# Fitting a nanobody to a DUF4926 protein

The target is a DUF4926 domain-containing protein from Bacteroidota, or possibly one domain of it. The site spans several strands and their neighbouring loops.

Target sequence: MSIYSFKELKLKAGDIIYMQNENGEGITGIFEDYNSSQETFRFQNYSNGKNEIIQIEKLQSISRG

Starting nanobody: QVKLQESGGGLVQPGGSLRLSCASSVPLSHPGIMGWYRQAPGKQRELVAGILRSGITEYADSVKGRFTISRDDAKNTVFLQMNSLTTEDTAVYYCNAIMRFRGQINFYWGQGTQVTVSS

Co-folded model of the target and the binder:
Amino acid sequence: MSIYSFKELKLKAGDIIYMQNENGEGITGIFEDYNSSQETFRFQNYSNGKNEIIQIEKLQSISRG
Amino acid sequence: QVKLQESGGGLVQPGGSLRLSCASSVPLSHPGIMGWYRQAPGKQRELVAGILRSGITEYADSVKGRFTISRDDAKNTVFLQMNSLTTEDTAVYYCNAIMRFRGQINFYWGQGTQVTVSS
């Protein structure tokens, strides 16, 4: 997805997010922060409780949950 | 303060069904996620199923196709329909709500309800 579309969400730490990765798989998470230099963000994955980092351009979609 | 109260646990034979209920002291539109966790003796508490405020659902792989999470907004109640139960489903089941309070994400837990699957 585009960086512009991601930034328009104006996500804040603690926001519940739902996303589809590049394979269309659904992921639910708790947003932590955004890294503009790497175009990545961190979140806590709801299904396993682990903190993960994902590249914004690899997402098919992301929305507030 | 969010209060959660589970009910519907009990003893059931393998292959049987149970329906758990979780009554919430707040409207279901307030938490970002509501869900069910379970803890068997000697194991860590694990996610079973969750439902987002948007209506999107999540399931542990071990329960997909057998369990269904749902909600009734008018009754402030979340349900877990459990079908095709096996002895591996024996655990205390906890209702959970994830909600922002004073700028921080908080996890709120019920007291738990015992589910025992035994022949």

All structures and outcomes here are computed predictions, untested by experiment. Numbering is sequential along each chain, not an antibody scheme, and mutations are always in the binder.

Initially, the nanobody's three binding loops (CDR1, CDR2 and CDR3) cover target Ile16, Thr28, Ile30 and Tyr46, while its framework Leu47 meets target Tyr46 and Ser47.

## The strand face and its edges

How do aspartate in place of Glu58, valine in place of Ile98 and tryptophan in place of Phe107 change binding? Glu58 hydrogen-bonds to target Thr28, Ile98 and Phe107 touch target Ile30, and Glu58 and Ile98 meet target Tyr46.

Result: They boost predicted binding, and this mutant becomes the best design so far. Asp58 keeps the hydrogen bond and Val98 the packing. Trp107 hydrogen-bonds to target Gln44 and covers target Tyr46 and Gly49. Binder Tyr37 also engages target Tyr46, although binder Arg100 loses its salt bridge to target Asp15. Tryptophan's broad ring and NH may help, but no mutation is isolated.

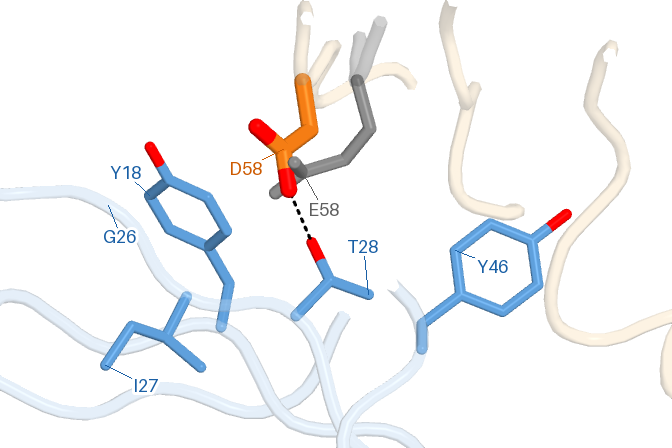
Aspartate (orange) in place of Glu58 (gray), near target Tyr18, Thr28 and Tyr46 (blue). Only one of the repeated predictions is pictured each time, with dashes for its possible hydrogen bonds; the discussion ignores those that don't recur across predictions.

Would serine in place of His30 and leucine in place of Gly32 compromise the binder's hold? In CDR1, His30 has no steady contact and Gly32 grazes target Ile16.

Result: Yes, severely, by prediction. Leu32 rests on target Ile16, but binder Ile33 leaves target Thr28. The added bulk may disturb the loop.

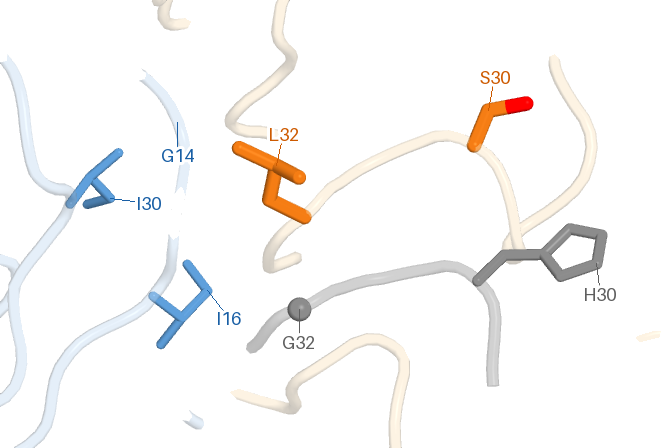
Leucine at 32 and serine at 30, with target Gly14, Ile16 and Ile30.

Is binding preserved, improved or reduced with serine in place of Met34, arginine in place of Thr57 and leucine in place of Ile105? Met34 brushes target Tyr46, Thr57 has no lasting contact, and Ile105 meets target Gly14 and Ile30.

Result: Predicted binding is greatly reduced. No reliable complex emerges, so contacts cannot explain why.

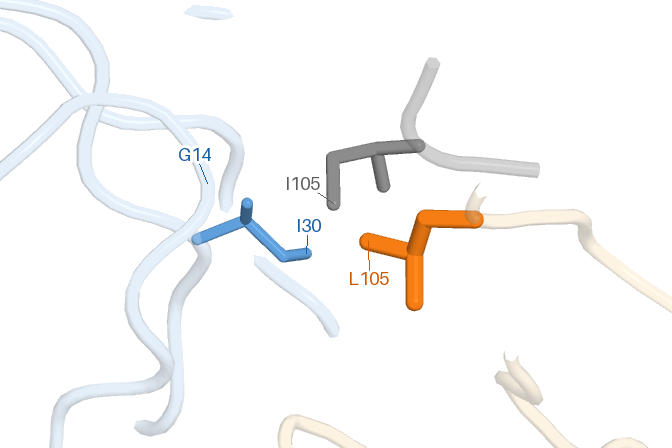
Leucine at 105, overlaid on the earlier pose beside target Gly14 and Ile30.

How do methionine in place of Arg53, asparagine in place of Thr57 and valine in place of Ile105 affect binding? Arg53 skims target Gly65, Thr57 lacks a steady partner, and Ile105 touches target Gly14 and Ile30.

Result: They leave predicted binding about as is and are not kept. Val105 retains the packing, suggesting that a smaller branched side chain suffices. Binder Arg100 regains its salt bridge, while binder Ile33 loses target Thr28.

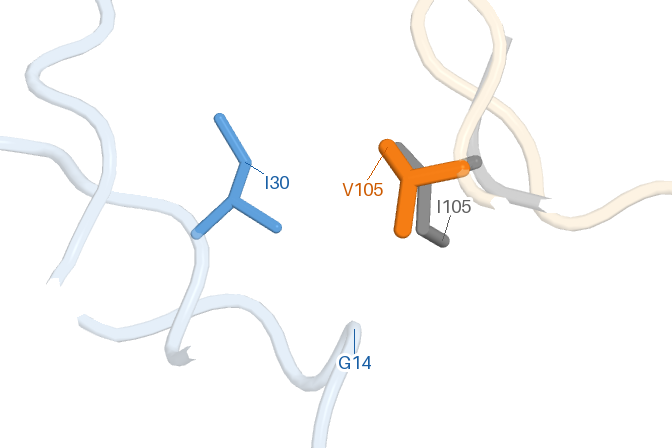
Valine at 105, beside target Gly14 and Ile30.

Would methionine in place of Leu52, glutamate in place of Asp58 and threonine in place of Asn96 compromise the hold? Leu52 lies against target Ile16, Thr28 and Gly65. Asp58 hydrogen-bonds to target Thr28, and Asn96 to target Tyr46.

Result: Yes, the modelled hold weakens. Met52 additionally reaches target Tyr18 and Glu58 keeps its bond, but Thr96 hardly reaches target Tyr46, and binder Tyr37 stops packing there. Poorer enclosure of that target tyrosine is a plausible cause.

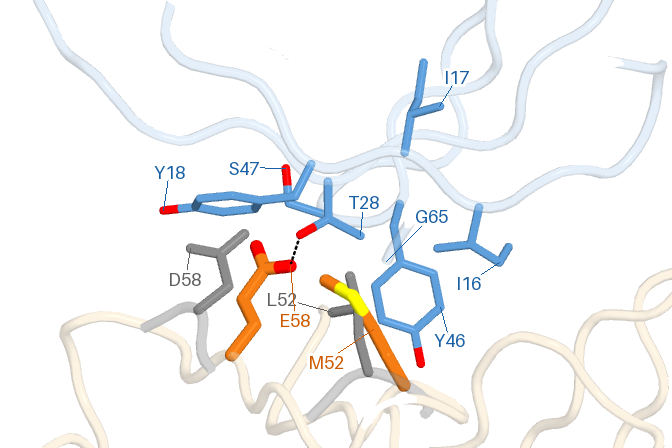
Methionine at 52 and glutamate at 58, with target Ile16, Tyr18, Thr28 and Tyr46.

Is binding preserved, improved or reduced with leucine in place of Ile56, asparagine in place of Asp58 and tyrosine in place of Ile105? Their respective target partners are Tyr18, Thr28, and Gly14 with Ile30.

Result: Sharply reduced in the prediction, with no dependable placement. Tyrosine may be too large where isoleucine and valine fit, though the other mutations could contribute.

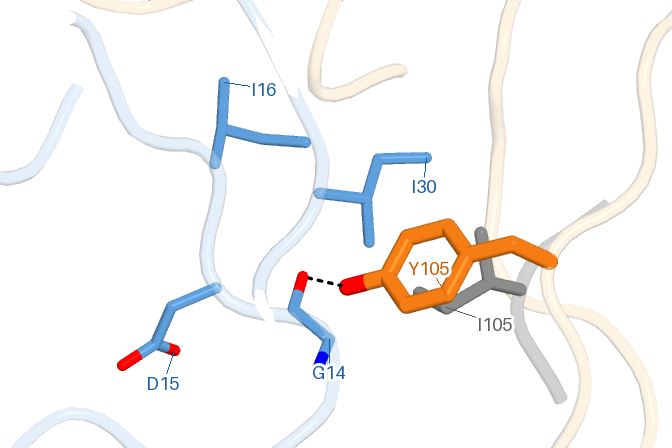
Tyrosine at 105, near target Gly14, Asp15, Ile16 and Ile30.

## Around target Tyr18, Tyr46 and Gly65

How do tryptophan in place of Ser54, valine in place of Ile56 and serine in place of Thr57 change binding? In CDR2, Ser54 touches target Gly65, Ile56 touches target Tyr18, and Thr57 makes no steady contact.

Result: They greatly erode predicted binding, leaving the docking uncertain. A large ring may not fit at the target's chain end.

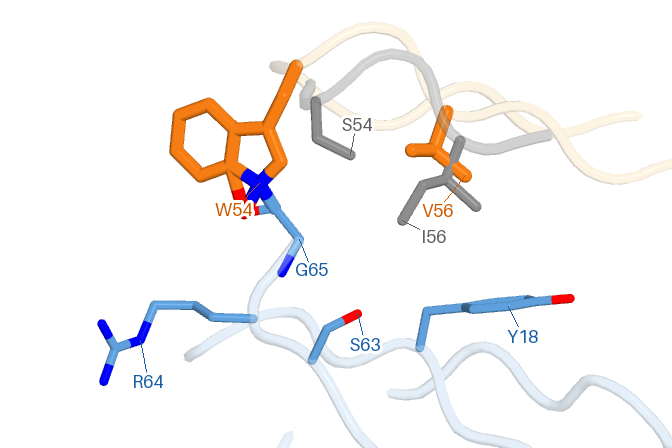
Tryptophan at 54 and valine at 56, with target Tyr18, Arg64 and Gly65.

Would methionine in place of Val98 and leucine in place of Trp107 compromise the hold? These CDR3 residues flank target Tyr46, with Trp107 also bonding to target Gln44.

Result: Yes, the expected loss is large, and no trustworthy pose remains. Leucine lacks tryptophan's flat face and hydrogen-bond donor, while methionine may crowd position 98.

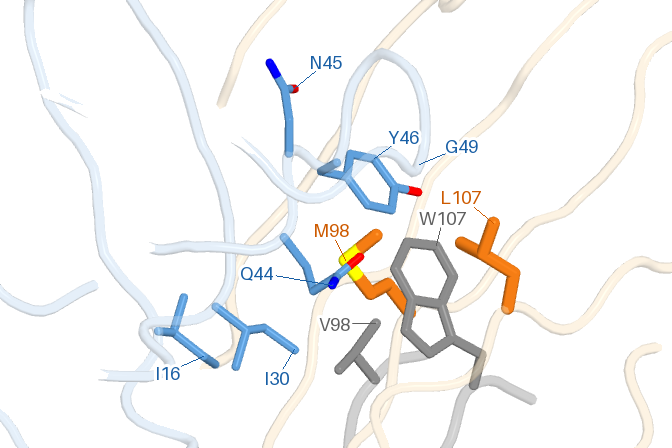
Methionine at 98 and leucine at 107, with target Ile30, Gln44 and Tyr46.

Is binding preserved, improved or reduced with leucine in place of Met34 and proline in place of Gly50? Both original residues only brush target Tyr46.

Result: Predicted binding is greatly improved, making this the best design so far. Pro50 presses against target Tyr46, while Leu34 still only grazes it. Binder Asp58 switches its hydrogen bond from target Thr28 to Tyr18, and binder Trp107 loses its bond to target Gln44. Proline may fill a gap and stiffen the base of CDR2, but its effect cannot be separated from leucine's.

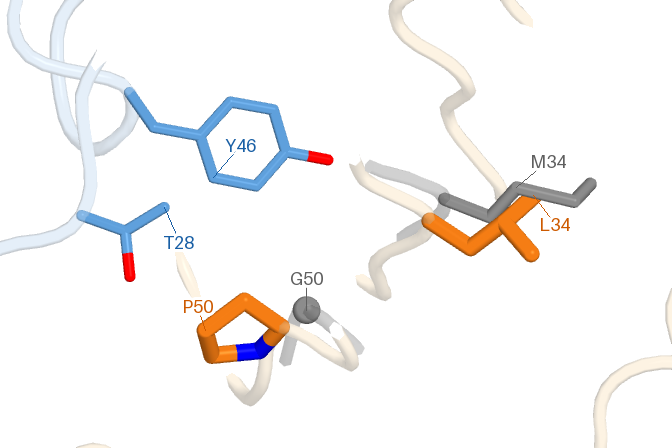
Proline at 50 and leucine at 34, with target Thr28 and Tyr46.

How do aspartate in place of Ser54 and valine in place of Ile56 alter binding? The originals rest on target Gly65 and Tyr18, respectively.

Result: They erode computed binding severely. Val56 still reaches target Tyr18, but Asp54 has no steady contact, binder Leu52 leaves target Thr28 and Gly65, and binder Asp58 loses its hydrogen bond. The new negative charge may be repelled by the carboxylate ending the modelled target chain.

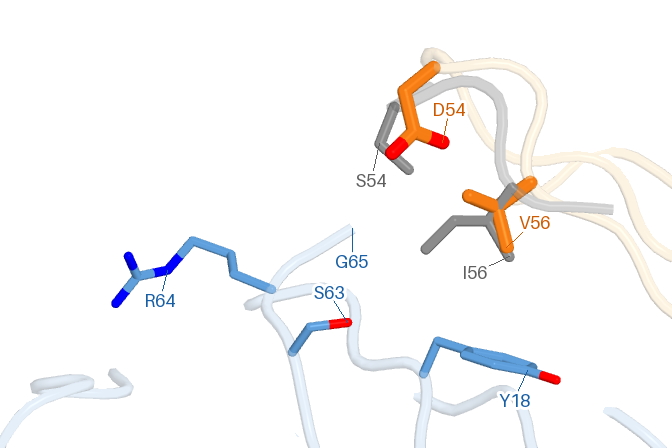
Valine at 56 and aspartate at 54, with target Tyr18, Arg64 and Gly65.

Would isoleucine in place of Gly32, arginine in place of Leu52 and phenylalanine in place of Ile56 compromise the hold? Gly32 skims target Ile16, Leu52 covers target Ile16, Thr28 and Gly65, and Ile56 meets target Tyr18.

Result: Yes, the predicted hold is far weaker, without a credible pose. Burying arginine's charge against a largely nonpolar patch could be costly.

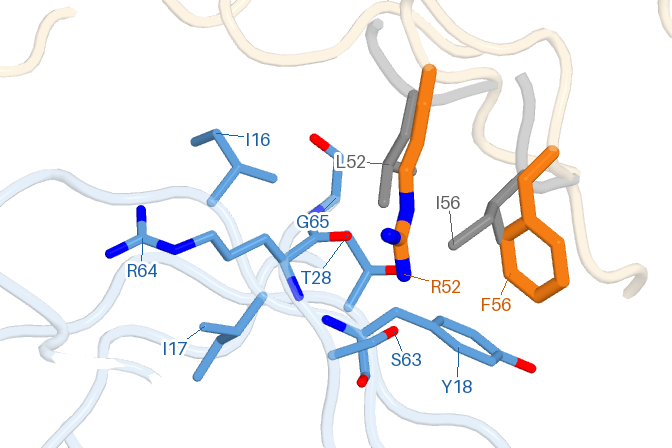
Arginine at 52 and phenylalanine at 56, overlaid on the earlier pose near target Ile16, Tyr18 and Thr28.

Is binding preserved, improved or reduced with tryptophan in place of Gly35 and tyrosine in place of Ser54? Gly35's backbone hydrogen-bonds to target Tyr46, and Ser54 touches target Gly65.

Result: Modelled binding is greatly reduced, and the arrangement is uncertain. Tryptophan may occupy the space that target Tyr46 needs.

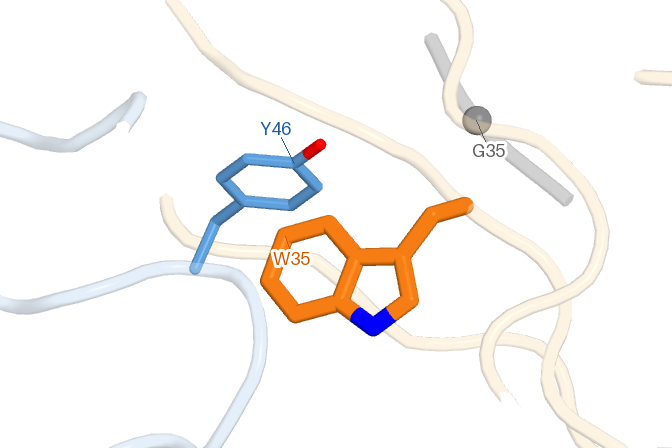
Tryptophan at 35, beside target Tyr46.

## Around target Ile16, Thr28 and Ile30

How do tryptophan in place of Ile33, phenylalanine in place of Leu52 and glycine in place of Asn96 change binding? Ile33 and Leu52 share target Ile16 and Thr28, while Asn96 hydrogen-bonds to target Tyr46.

Result: They sharply erode predicted binding, giving no reliable complex. The rings may overfill the centre, and glycine cannot supply asparagine's amide side chain.

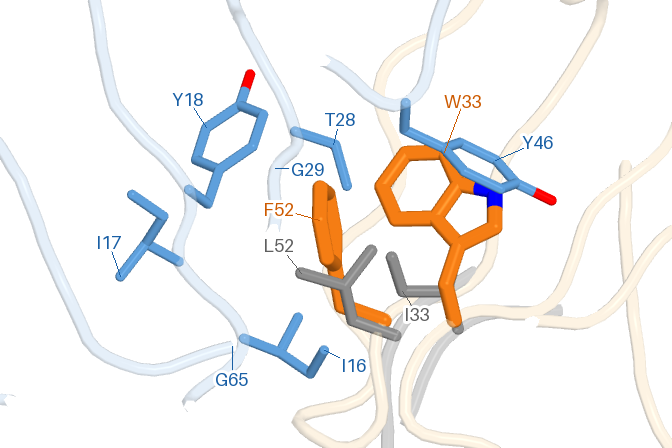
Tryptophan at 33 and phenylalanine at 52, overlaid on the earlier pose near target Ile16, Thr28 and Tyr46.

Would tryptophan in place of Ile33, isoleucine in place of Asp58 and methionine in place of Val98 compromise the hold? Ile33 and Val98 both touch target Ile30 and Tyr46, and Asp58 bonds to target Tyr18.

Result: Yes, heavily in the prediction, with the binder's position unresolved. Central crowding and the removal of a polar partner are both plausible causes.

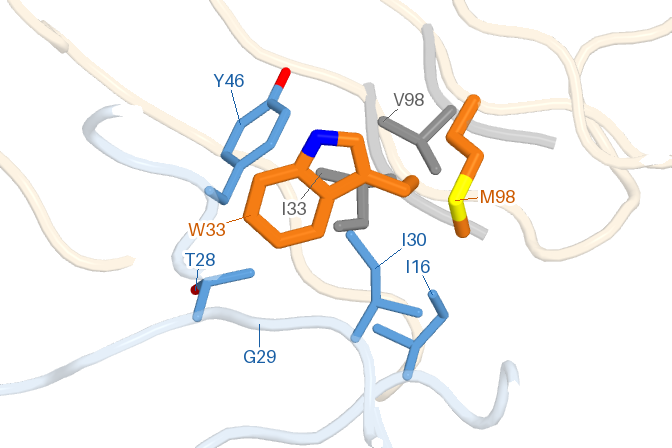
Tryptophan at 33 and methionine at 98, overlaid on the earlier pose near target Ile16, Ile30 and Tyr46.

Is binding preserved, improved or reduced with phenylalanine in place of Leu34 and glutamine in place of Leu52? Leu34 grazes target Tyr46, and Leu52 sits on target Ile16, Thr28 and Gly65.

Result: Expected binding is much reduced, with no convincing pose. Glutamine may be too polar here, or phenylalanine may disturb the nanobody's own packing.

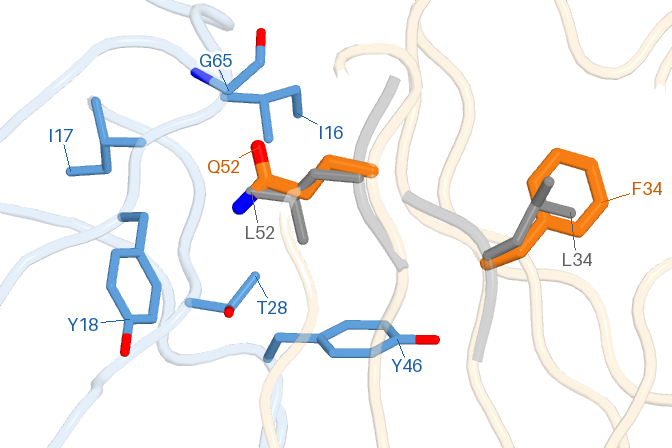
Glutamine at 52 and phenylalanine at 34, with target Ile16, Thr28 and Tyr46.

How do asparagine in place of Leu52, tryptophan in place of Asp58 and glutamine in place of Trp107 affect binding? Leu52 covers target Ile16 and Thr28, Asp58 bonds to target Tyr18, and Trp107 spans target Gln44, Tyr46 and Gly49.

Result: They greatly erode predicted binding, and the nanobody shifts. Asn52 hydrogen-bonds to target Tyr18 and the backbone of target Arg64, Trp58 spreads over target Tyr18 and its neighbours, and Gln107 retains only target Tyr46. Binder Ile33 and Gly35 lose target Tyr46, suggesting that new peripheral contacts cannot replace central ones.

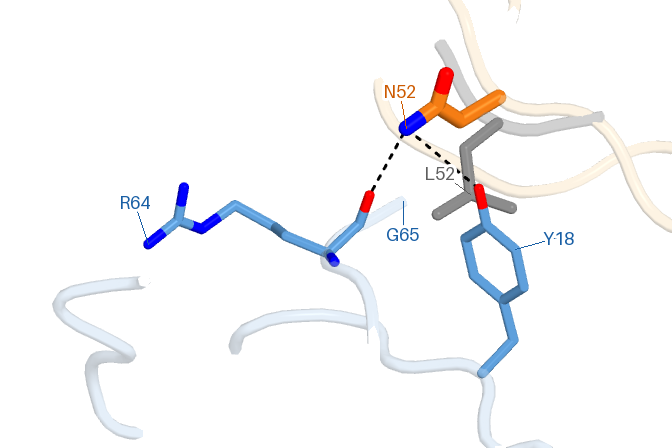
Asparagine at 52, with the earlier binder overlaid, near target Tyr18, Arg64 and Gly65.

Would phenylalanine in place of both Gly32 and Trp107 compromise the hold? Gly32 brushes target Ile16, and Trp107 covers target Gln44, Tyr46 and Gly49.

Result: Yes, the computed loss is large. Phe32 meets target Ile16 and Phe107 meets target Ile30 and Tyr46, but binder Ile33 and Val98 both lose target Ile30. The new rings may push these central residues out of position.

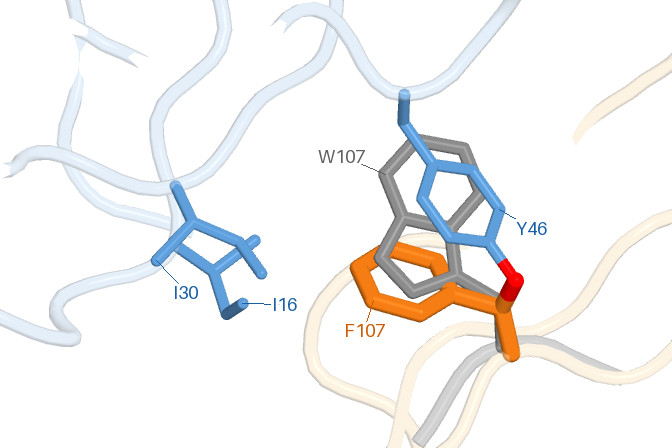
Phenylalanine at 107, with the earlier binder overlaid, near target Ile16, Ile30 and Tyr46.

Is binding preserved, improved or reduced with tyrosine in place of Ile33 and serine in place of Leu52? Both originals lie against target Ile16 and Thr28.

Result: Predicted binding is steeply reduced, with no dependable docking. A bulky ring beside a small polar residue probably matches this surface less well than the aliphatic pair.

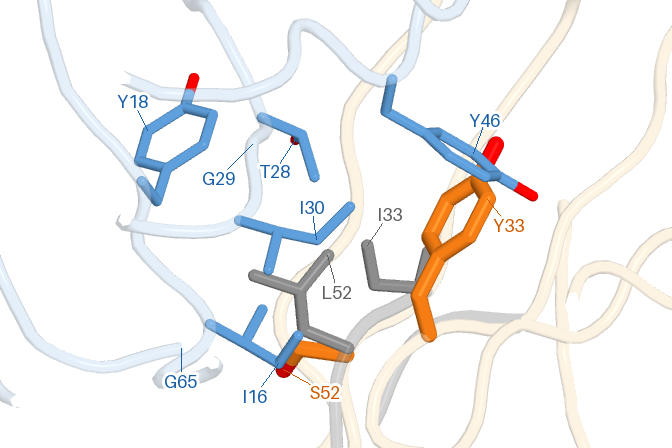
Tyrosine at 33 and serine at 52, overlaid on the earlier pose near target Ile16, Thr28 and Tyr46.

How do aspartate in place of Gly32, threonine in place of Ile33 and isoleucine in place of Pro50 change binding? Gly32 skims target Ile16, Ile33 spans target Ile16, Thr28, Ile30 and Tyr46, and Pro50 supports target Tyr46.

Result: They severely erode modelled binding, leaving no reliable pose. Added polarity over the target's isoleucines may be responsible, as may the loss of proline's compact ring.

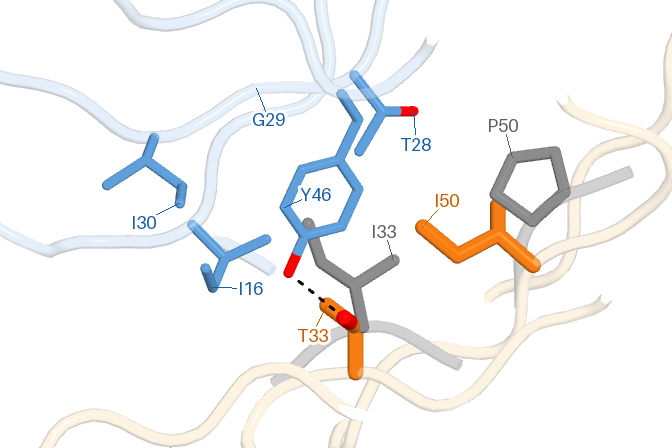
Threonine at 33 and isoleucine at 50, with target Ile16, Thr28, Ile30 and Tyr46.

## The whole interface

The best design overall carries Leu34, Pro50, Asp58, Val98 and Trp107. It is predicted to bind far better than the starting nanobody, with a confidently modelled interface.

Final sequence: QVKLQESGGGLVQPGGSLRLSCASSVPLSHPGILGWYRQAPGKQRELVAPILRSGITDYADSVKGRFTISRDDAKNTVFLQMNSLTTEDTAVYYCNAVMRFRGQINWYWGQGTQVTVSS

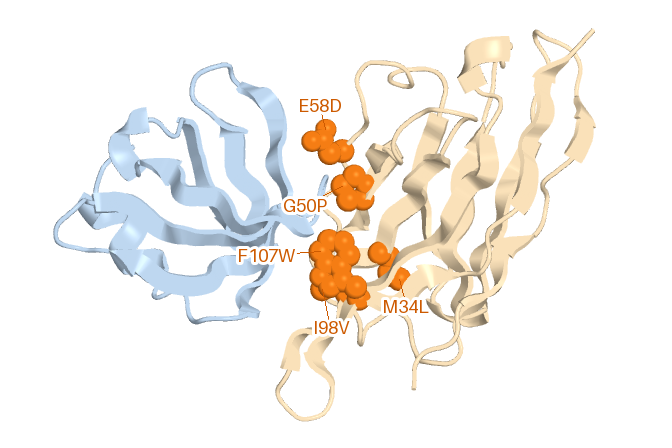
The final complex, with the target pale blue, the binder pale orange and the mutated side chains as orange spheres.

The predictions favor a close enclosure of target Tyr46. Binder Leu47, Pro50, Val98 and Trp107 supply nonpolar surfaces, while binder Tyr37, Asn96 and the backbone of Gly35 supply hydrogen bonds. Alongside, they favor medium-sized aliphatic side chains, binder Ile33 and Leu52, over the patch formed by target Ile16, Thr28 and Ile30.

At the edges, the favored binder has a small, neutral Ser54 by target Gly65, Ile56 and Asp58 by target Tyr18, and isoleucine or valine at 105. Because mutations come in groups, these preferences are inferences. The predictions argue against replacing binder Gly32 or Gly35, putting aromatic or polar side chains at 33 or 52, adding bulk or negative charge at 54, and giving up tryptophan at 107.